User: The target is a DUF1722 domain-containing protein from Bacillota.

Target sequence: MENSNQISQCQTLWARNKYLVLSHSSKIYLEIRQYLKSDSVEVEHVQDLIDQAVALSENRGQVSNAFQHVWGYFKKKASPSEKEDFMLLLLRYQSGQAEQKDLVRAVKGLLVKYPNPYLQKSTLLFGDEA

Starting nanobody, numbered sequentially along the chain: QVQLVESGGGSVQAGGSLRLSCAASGYTSSLREFGWFRQAPGKEREGVAALIRRFLVPYYADSVKGRFTVSLDNAKNTVYLQMNSLKPEDTALYYCAAGDRLSLIWSDPGSYQYWGQGTQVTVSA

In silico complex, binder last:
């Protein structure tokens, strides 16, 4: 009972936060994935690792990497011009011309046209309201 | 093939507001980004604000952030520049620009293929 509740809670917590974590640290992202393969998991430990990632200051390279993974959900459905416009926005973000909120806005626009239930729960895009 | 017509320029005292409009006509479906540029006498033309049409992502020069707002009315094919808290340093000829090809630098005039004739904004102390 207690362990199966912990596994389910960890999976739910991770599913909501994986792209937020990736946007801060690929190292911690991989660390959580490895931890979740173990026989015994605790939701408090997963939350602690998430908190450690979020405490890191913004890194434009890590954020860009996370949004490239998010783009993967659209690449087969999006038009060539949608891809071109999103990739330009990502390059402008990397160079400091745009901010993370602009990337979030663009993905939310894509989600209106191409709904995805998994991304709609992502705290990277919707915060705690996800 | 695309025409841009600015309006809304004029004279105002420092602290005042003006709203510039730029009506686009012709083959406007190809336009992907709108820009506002300005040029004061003896200075280079500089980017003020821009807006990517698809995602409505705005860009601003540091000197105008928090004071100016760019917006788009797709139904009217009209882009606006709301200018608040105007300063004498904002005095310039303001140009509307549009591009049918995006480039990396939003503020590079060479990235825009279509230009209006400009509207004068004068801010007195």

Advisor: All structures and outcomes here come from computational prediction, with no binding measured.

User: Should R32S, in the binder's CDR1, be considered a gain-of-binding mutant?

Advisor: No, predicted binding is neutral, so the starting design stays. The binder's Arg32 forms salt bridges with the target's Glu84 and Asp85, whereas serine only grazes Asp85. The binder's Arg101 now pairs with Glu84, which may compensate.

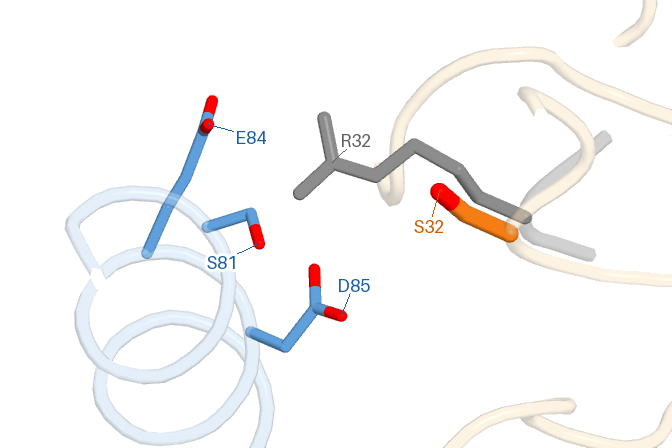
R32S beside the target's Ser81, Glu84 and Asp85, with the old side chain gray, the new one orange and target residues blue. In every panel, a dashed line is a polar contact in that particular model; the text counts only contacts that most of the models share.

User: Is binding lower or higher after F55W in CDR2 together with Q113N in CDR3?

Advisor: Higher, by prediction, making this the best design so far. The binder's Phe55 rests against the target's Asp85, Phe86, Ala106 and Leu110, and the larger tryptophan also reaches Leu89. Binder position 113 has no lasting target contact with either side chain. Fuller coverage of a largely hydrophobic patch could help, but this mutant cannot separate the edits. Both carry forward.

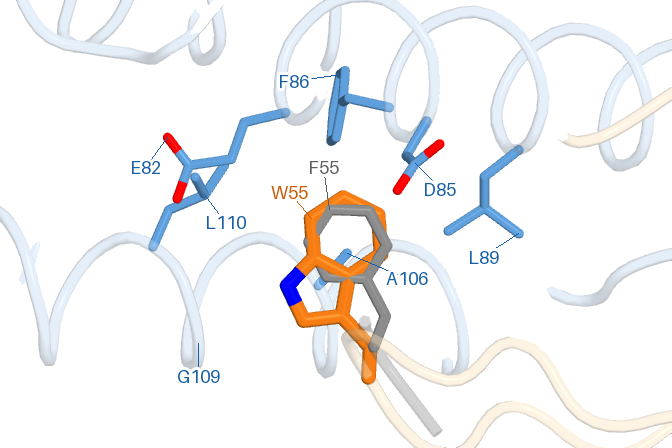
F55W among the target's Glu82, Asp85, Phe86, Leu89, Ala106, Gly109 and Leu110.

User: How does R32G with P58L fare against the best design so far?

Advisor: It fares worse in the prediction and is dropped. Glycine gives up the contacts of the binder's Arg32 with the target's Ser81, Glu84 and Asp85. In CDR2, Leu58 just brushes the target's Asp102, where proline had no steady contact. Backbone hydrogen bonds from CDR3 to the target's Gln97 also vanish. The lost salt bridges may matter, although serine was tolerated earlier and removing the proline could also alter its loop.

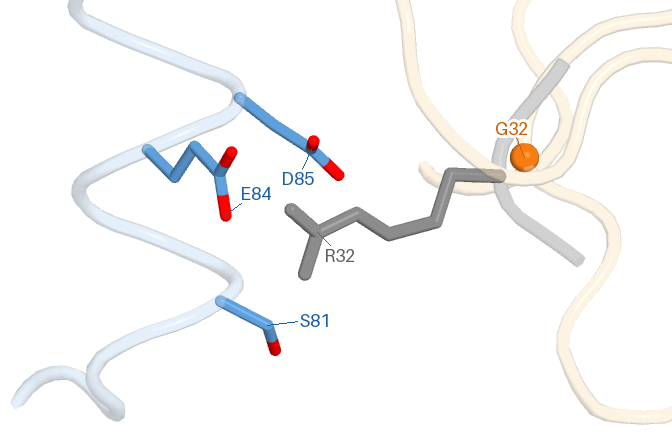
R32G near the target's Ser81, Glu84 and Asp85.

User: Is L56P in CDR2 with L102R in CDR3 harmful or helpful?

Advisor: Harmful, the prediction suggests, so neither is kept. The binder's Pro56 retains leucine's backbone hydrogen bond to the target's Arg105. Its Leu102, however, lay against the target's Asp85 and Leu88, and arginine finds no stable partner there. Either that lost packing or proline's constraint on the backbone could be responsible.

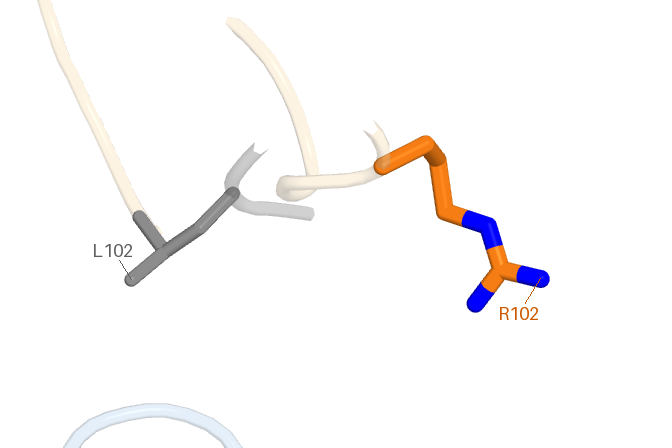
L102R with the old binder laid onto the new pose, and no target residue near enough to draw.

User: Does L102G with L104F gain binding?

Advisor: No, it is predicted to lose binding and is set aside. The binder's Gly102 only skims the target's Leu88 and Arg92, giving up leucine's packing. Its Phe104 keeps the contacts with the target's Leu91 and Gln97, reaches Ser95 and adds a backbone hydrogen bond to Arg92. Meanwhile, the binder's Trp55 loses the target's Leu89. The additions may not make up for the lost packing, though neither edit is isolated.

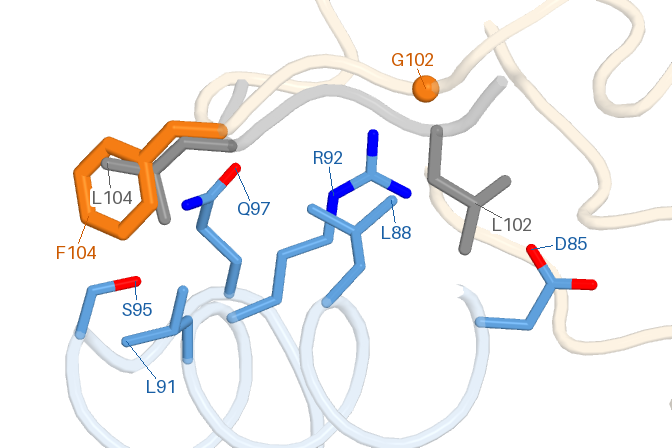
L104F and L102G with the target's Asp85, Leu88, Leu91, Arg92, Ser95 and Gln97.

User: Is binding lower or higher after the reversal W55F?

Advisor: Neither; predicted binding is essentially the same, and Trp55 stays. The binder's phenylalanine loses the target's Leu89 but still covers Asp85, Phe86, Ala106 and Leu110. Either aromatic ring seems adequate, so the earlier gain from F55W with Q113N cannot be credited to tryptophan alone.

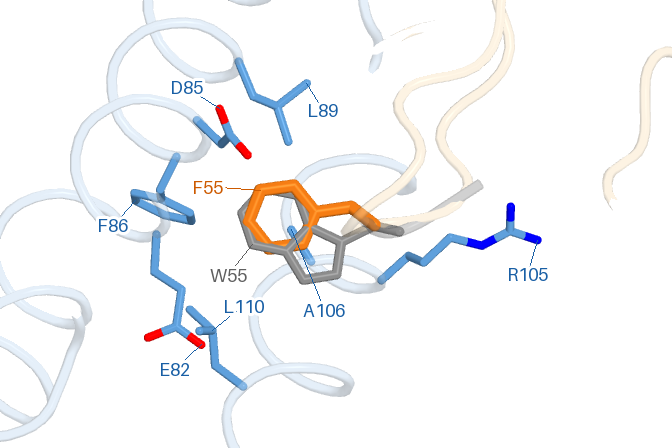
W55F among the target's Glu82, Asp85, Phe86, Leu89, Arg105, Ala106 and Leu110.

User: How does R32N with S103V compare with the best design so far?

Advisor: It is predicted to fare far worse and is discarded. The binder's Asn32, shorter than arginine and uncharged, holds none of the contacts with the target's Ser81, Glu84 and Asp85. In CDR3, Val103 preserves serine's backbone hydrogen bond to the target's Arg92. The missing salt bridges are the visible loss, but given the neutral R32S, they may not explain so large a drop. Branched valine could also suit the loop poorly.

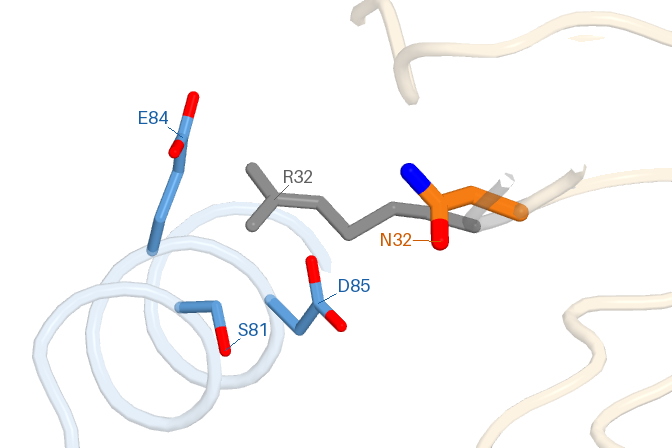
R32N near the target's Ser81, Glu84 and Asp85.

User: Is R54Y with W55T, both in CDR2, harmful or helpful?

Advisor: Very harmful, by prediction, and both are dropped. The binder's Arg54 had a hydrogen bond to the target's Ser81 and salt bridges to Glu82 and Asp85, while Trp55 covered the patch around the target's Phe86. The mutant cannot be placed reliably, so its contacts are unknown. Tyrosine lacks the charge and threonine the broad ring, and either loss could undermine this loop's hold.

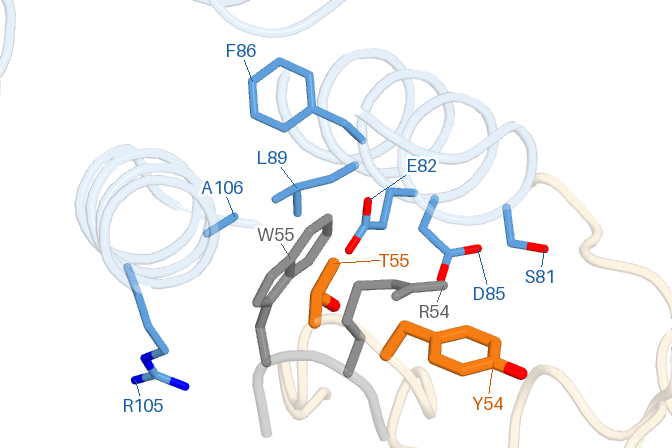
W55T and R54Y with the target's Ser81, Glu82, Asp85, Phe86, Leu89, Arg105 and Ala106.

User: Should L56G be considered a gain-of-binding mutant?

Advisor: No, computed binding is neutral, and Leu56 remains. This binder position meets the target's Arg105 through a backbone hydrogen bond, which glycine makes too. The leucine side chain appears to contribute little.

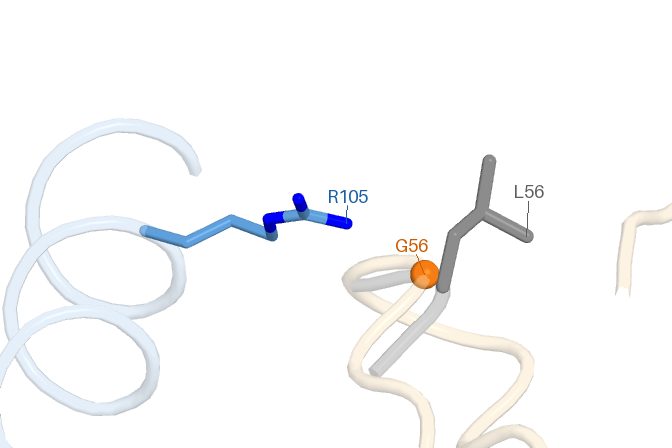
L56G beside the target's Arg105.

User: Is binding lower or higher after R32E with I52L?

Advisor: Much lower, as modelled, with no trustworthy bound arrangement, so neither is kept. The binder's Ile52, in CDR2, had only glancing contact with the target's Leu89 and Arg92, and leucine is a conservative replacement. Glutamate at binder position 32 reverses the charge facing the target's Glu84 and Asp85. Repulsion is the likelier cause, though this pair cannot establish it.

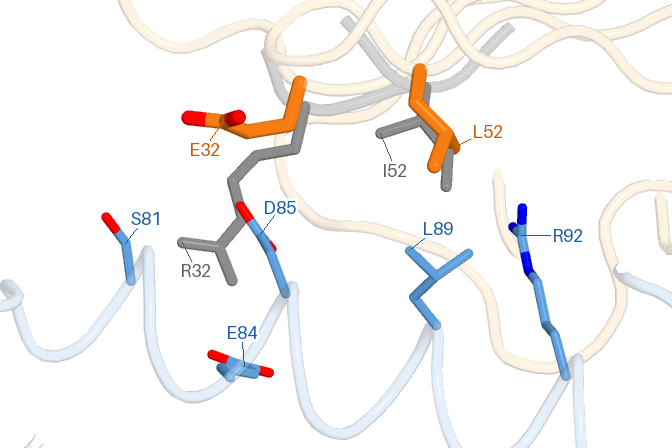
R32E and I52L with the target's Ser81, Glu84, Asp85, Leu89 and Arg92.

User: How does L56P fare on its own?

Advisor: Worse than the best design so far, in the prediction, and it is dropped. The backbone hydrogen bond to the target's Arg105 survives, but the binder's neighbouring Trp55 loses the target's Leu110. Since glycine is tolerated, proline's rigidity is a more plausible cause than the loss of leucine. This edit could also account for the decline when it was paired with L102R.

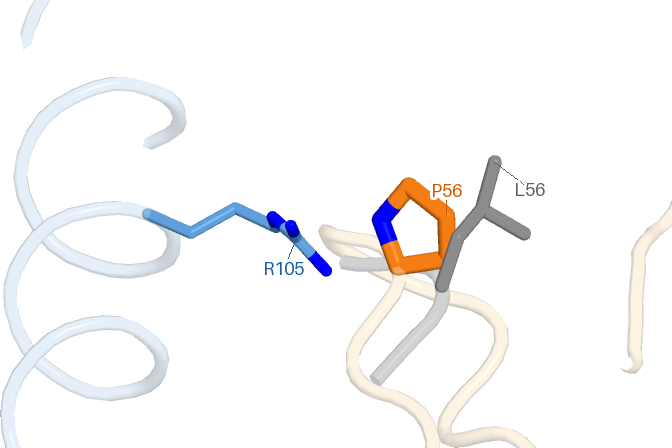
L56P beside the target's Arg105.

User: Is R32E alone harmful or helpful?

Advisor: It is predicted to be very harmful and is not kept. The binder's Arg32 paired with the target's Glu84 and Asp85, and with glutamate no dependable complex emerges, even without I52L. Compared with the neutral R32S, this suggests that bringing negative charge to the acidic patch costs more than simply removing positive charge.

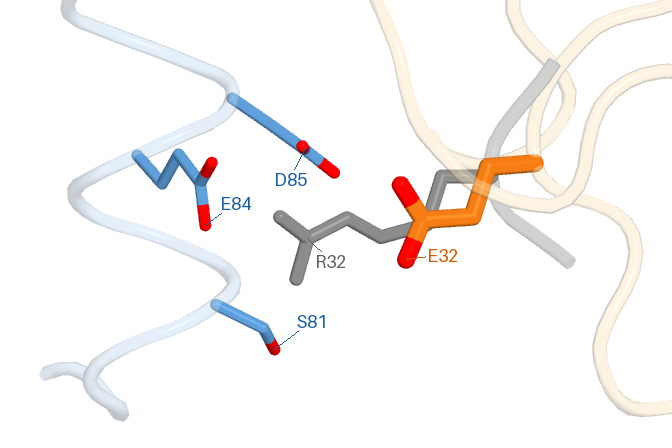
R32E near the target's Ser81, Glu84 and Asp85.

User: Does I52Q with Y59E, both in CDR2, gain binding?

Advisor: No, predicted binding falls sharply, and both are discarded. The binder's Tyr59 hydrogen-bonds to the target's Arg92 and lies against Arg92, Gln97 and Ala98. Glutamate trades all that for a salt bridge to Arg92. The binder's Gln52 only brushes the target's Asp85 and Leu89, and Trp106 loses its backbone hydrogen bond to the target's Gln97. A charge pair may be a poor substitute for the ring's packing, although polar Gln52 could share the blame.

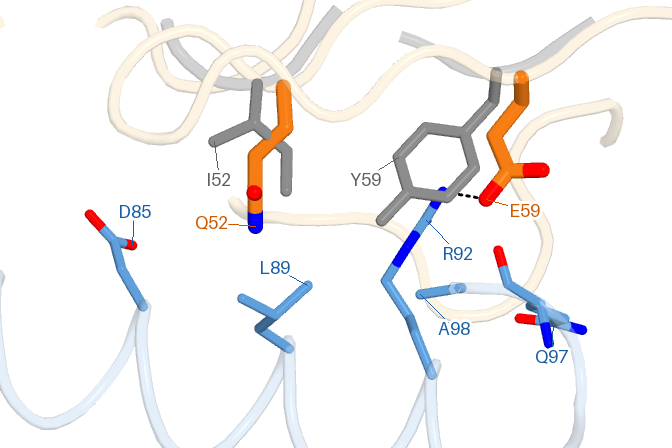
Y59E and I52Q with the target's Asp85, Leu89, Arg92, Gln97 and Ala98.

User: Is binding lower or higher after L56F?

Advisor: Lower, by prediction, so Leu56 stays. The binder's Phe56 makes the same backbone hydrogen bond to the target's Arg105, and its ring adds no contact. The contacts do not explain the decline.

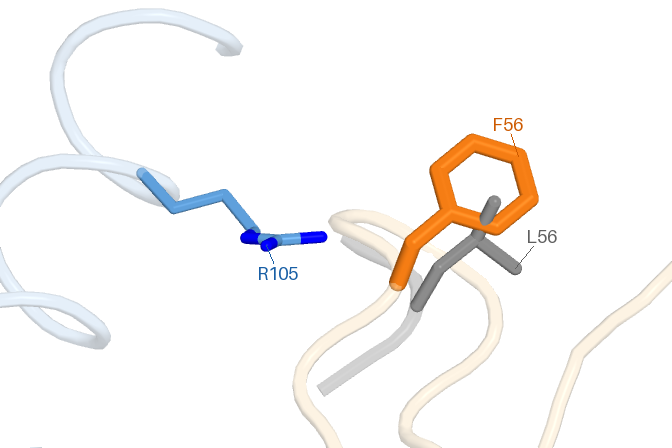
L56F beside the target's Arg105.

User: How does V57K with S103Q compare with the best design so far?

Advisor: It fares far worse in the model, which finds no reliable placement, and is dropped. The binder's Val57, in CDR2, sat against the target's Asp102, while Ser103 bonded through its backbone to the target's Arg92. Lysine might seem a match for Asp102, but the target's hydrophobic Leu89 and positive Arg105 are also nearby. That setting may disfavor it, or the longer Gln103 may disturb CDR3.

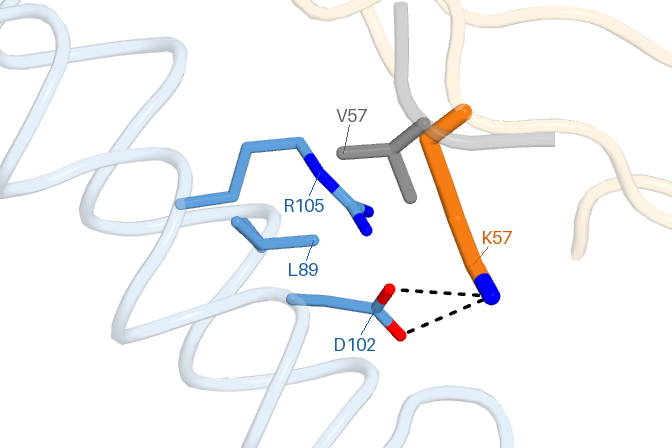
V57K near the target's Leu89, Asp102 and Arg105.

User: Is V57I harmful or helpful?

Advisor: Helpful, the prediction indicates, and it becomes the best design so far. The binder's Ile57 keeps valine's contact with the target's Asp102 and extends to Arg105. Its Trp55 gains a backbone hydrogen bond to that arginine, and its Tyr59 switches hydrogen-bond partner from the target's Arg92 to Asp102. Trp55 lets go of the target's Leu110, and the binder's Leu104 loses its bond to the target's Gln97. The extra methylene probably fills space and seats CDR2 better.

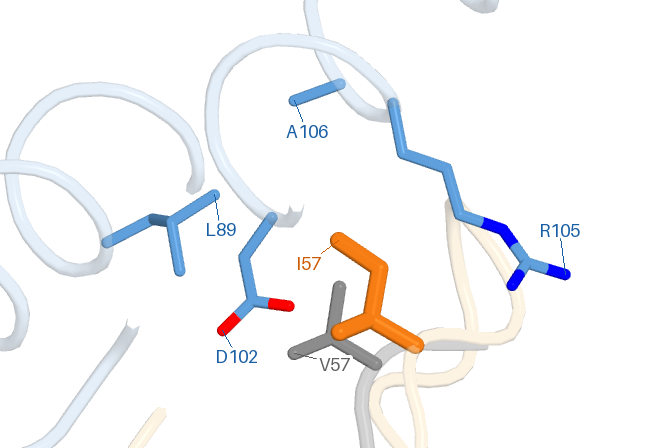
V57I among the target's Leu89, Asp102, Arg105 and Ala106.

User: Should I52M with L102Y be considered a gain-of-binding mutant?

Advisor: No, predicted binding is neutral, so neither carries forward. The binder's Met52 settles against the target's Leu88, where isoleucine only grazed Leu89 and Arg92. Its Tyr102 keeps leucine's contact with Leu88 and swaps the target's Asp85 for Glu84, hydrogen-bonding to that residue's backbone. The binder's Tyr59 returns its hydrogen bond to the target's Arg92. These changes seem to trade one set of contacts for a comparable one.

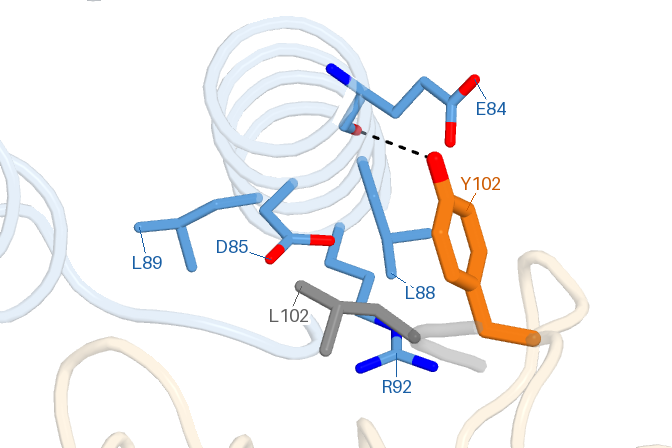
L102Y with the target's Glu84, Asp85, Leu88, Leu89 and Arg92.

User: Which design is best overall, and what does this target want?

Advisor: The best carries F55W, Q113N and V57I. It is predicted to bind far better than the start, with a confidently modelled interface.

Final sequence: QVQLVESGGGSVQAGGSLRLSCAASGYTSSLREFGWFRQAPGKEREGVAALIRRWLIPYYADSVKGRFTVSLDNAKNTVYLQMNSLKPEDTALYYCAAGDRLSLIWSDPGSYNYWGQGTQVTVSA

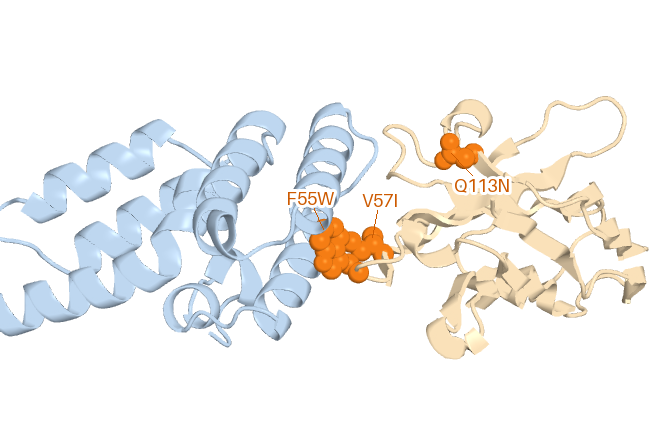
The whole final complex, with the target pale blue, the binder pale orange and side chains that differ from the start as orange spheres.

The predictions favor positive charge toward the target's acidic helix face around Glu82, Glu84 and Asp85, supplied by the binder's Arg54 and Arg32, though serine was tolerated at 32 in the starting design. They favor an aromatic residue at binder position 55 over the target's Phe86, Leu89 and Ala106, and isoleucine over valine at 57, against the target's Asp102 and Arg105.

Around the target's Arg92, the best design keeps a salt bridge from the binder's Glu33, packing from Tyr59 and hydrogen bonds from Ser103. Leucines at binder positions 102 and 104 cover the target's Leu88 and Leu91, with tyrosine at 102 acceptable alongside Met52. Binder position 56 works through its backbone and accepts leucine or glycine.

The predictions most clearly disfavor glutamate at binder position 32 and proline or phenylalanine at 56. On the weaker evidence of paired edits, they also argue against removing Arg54 and the ring at 55 together, placing lysine at 57 or glutamate at 59, and giving up the packing at 102.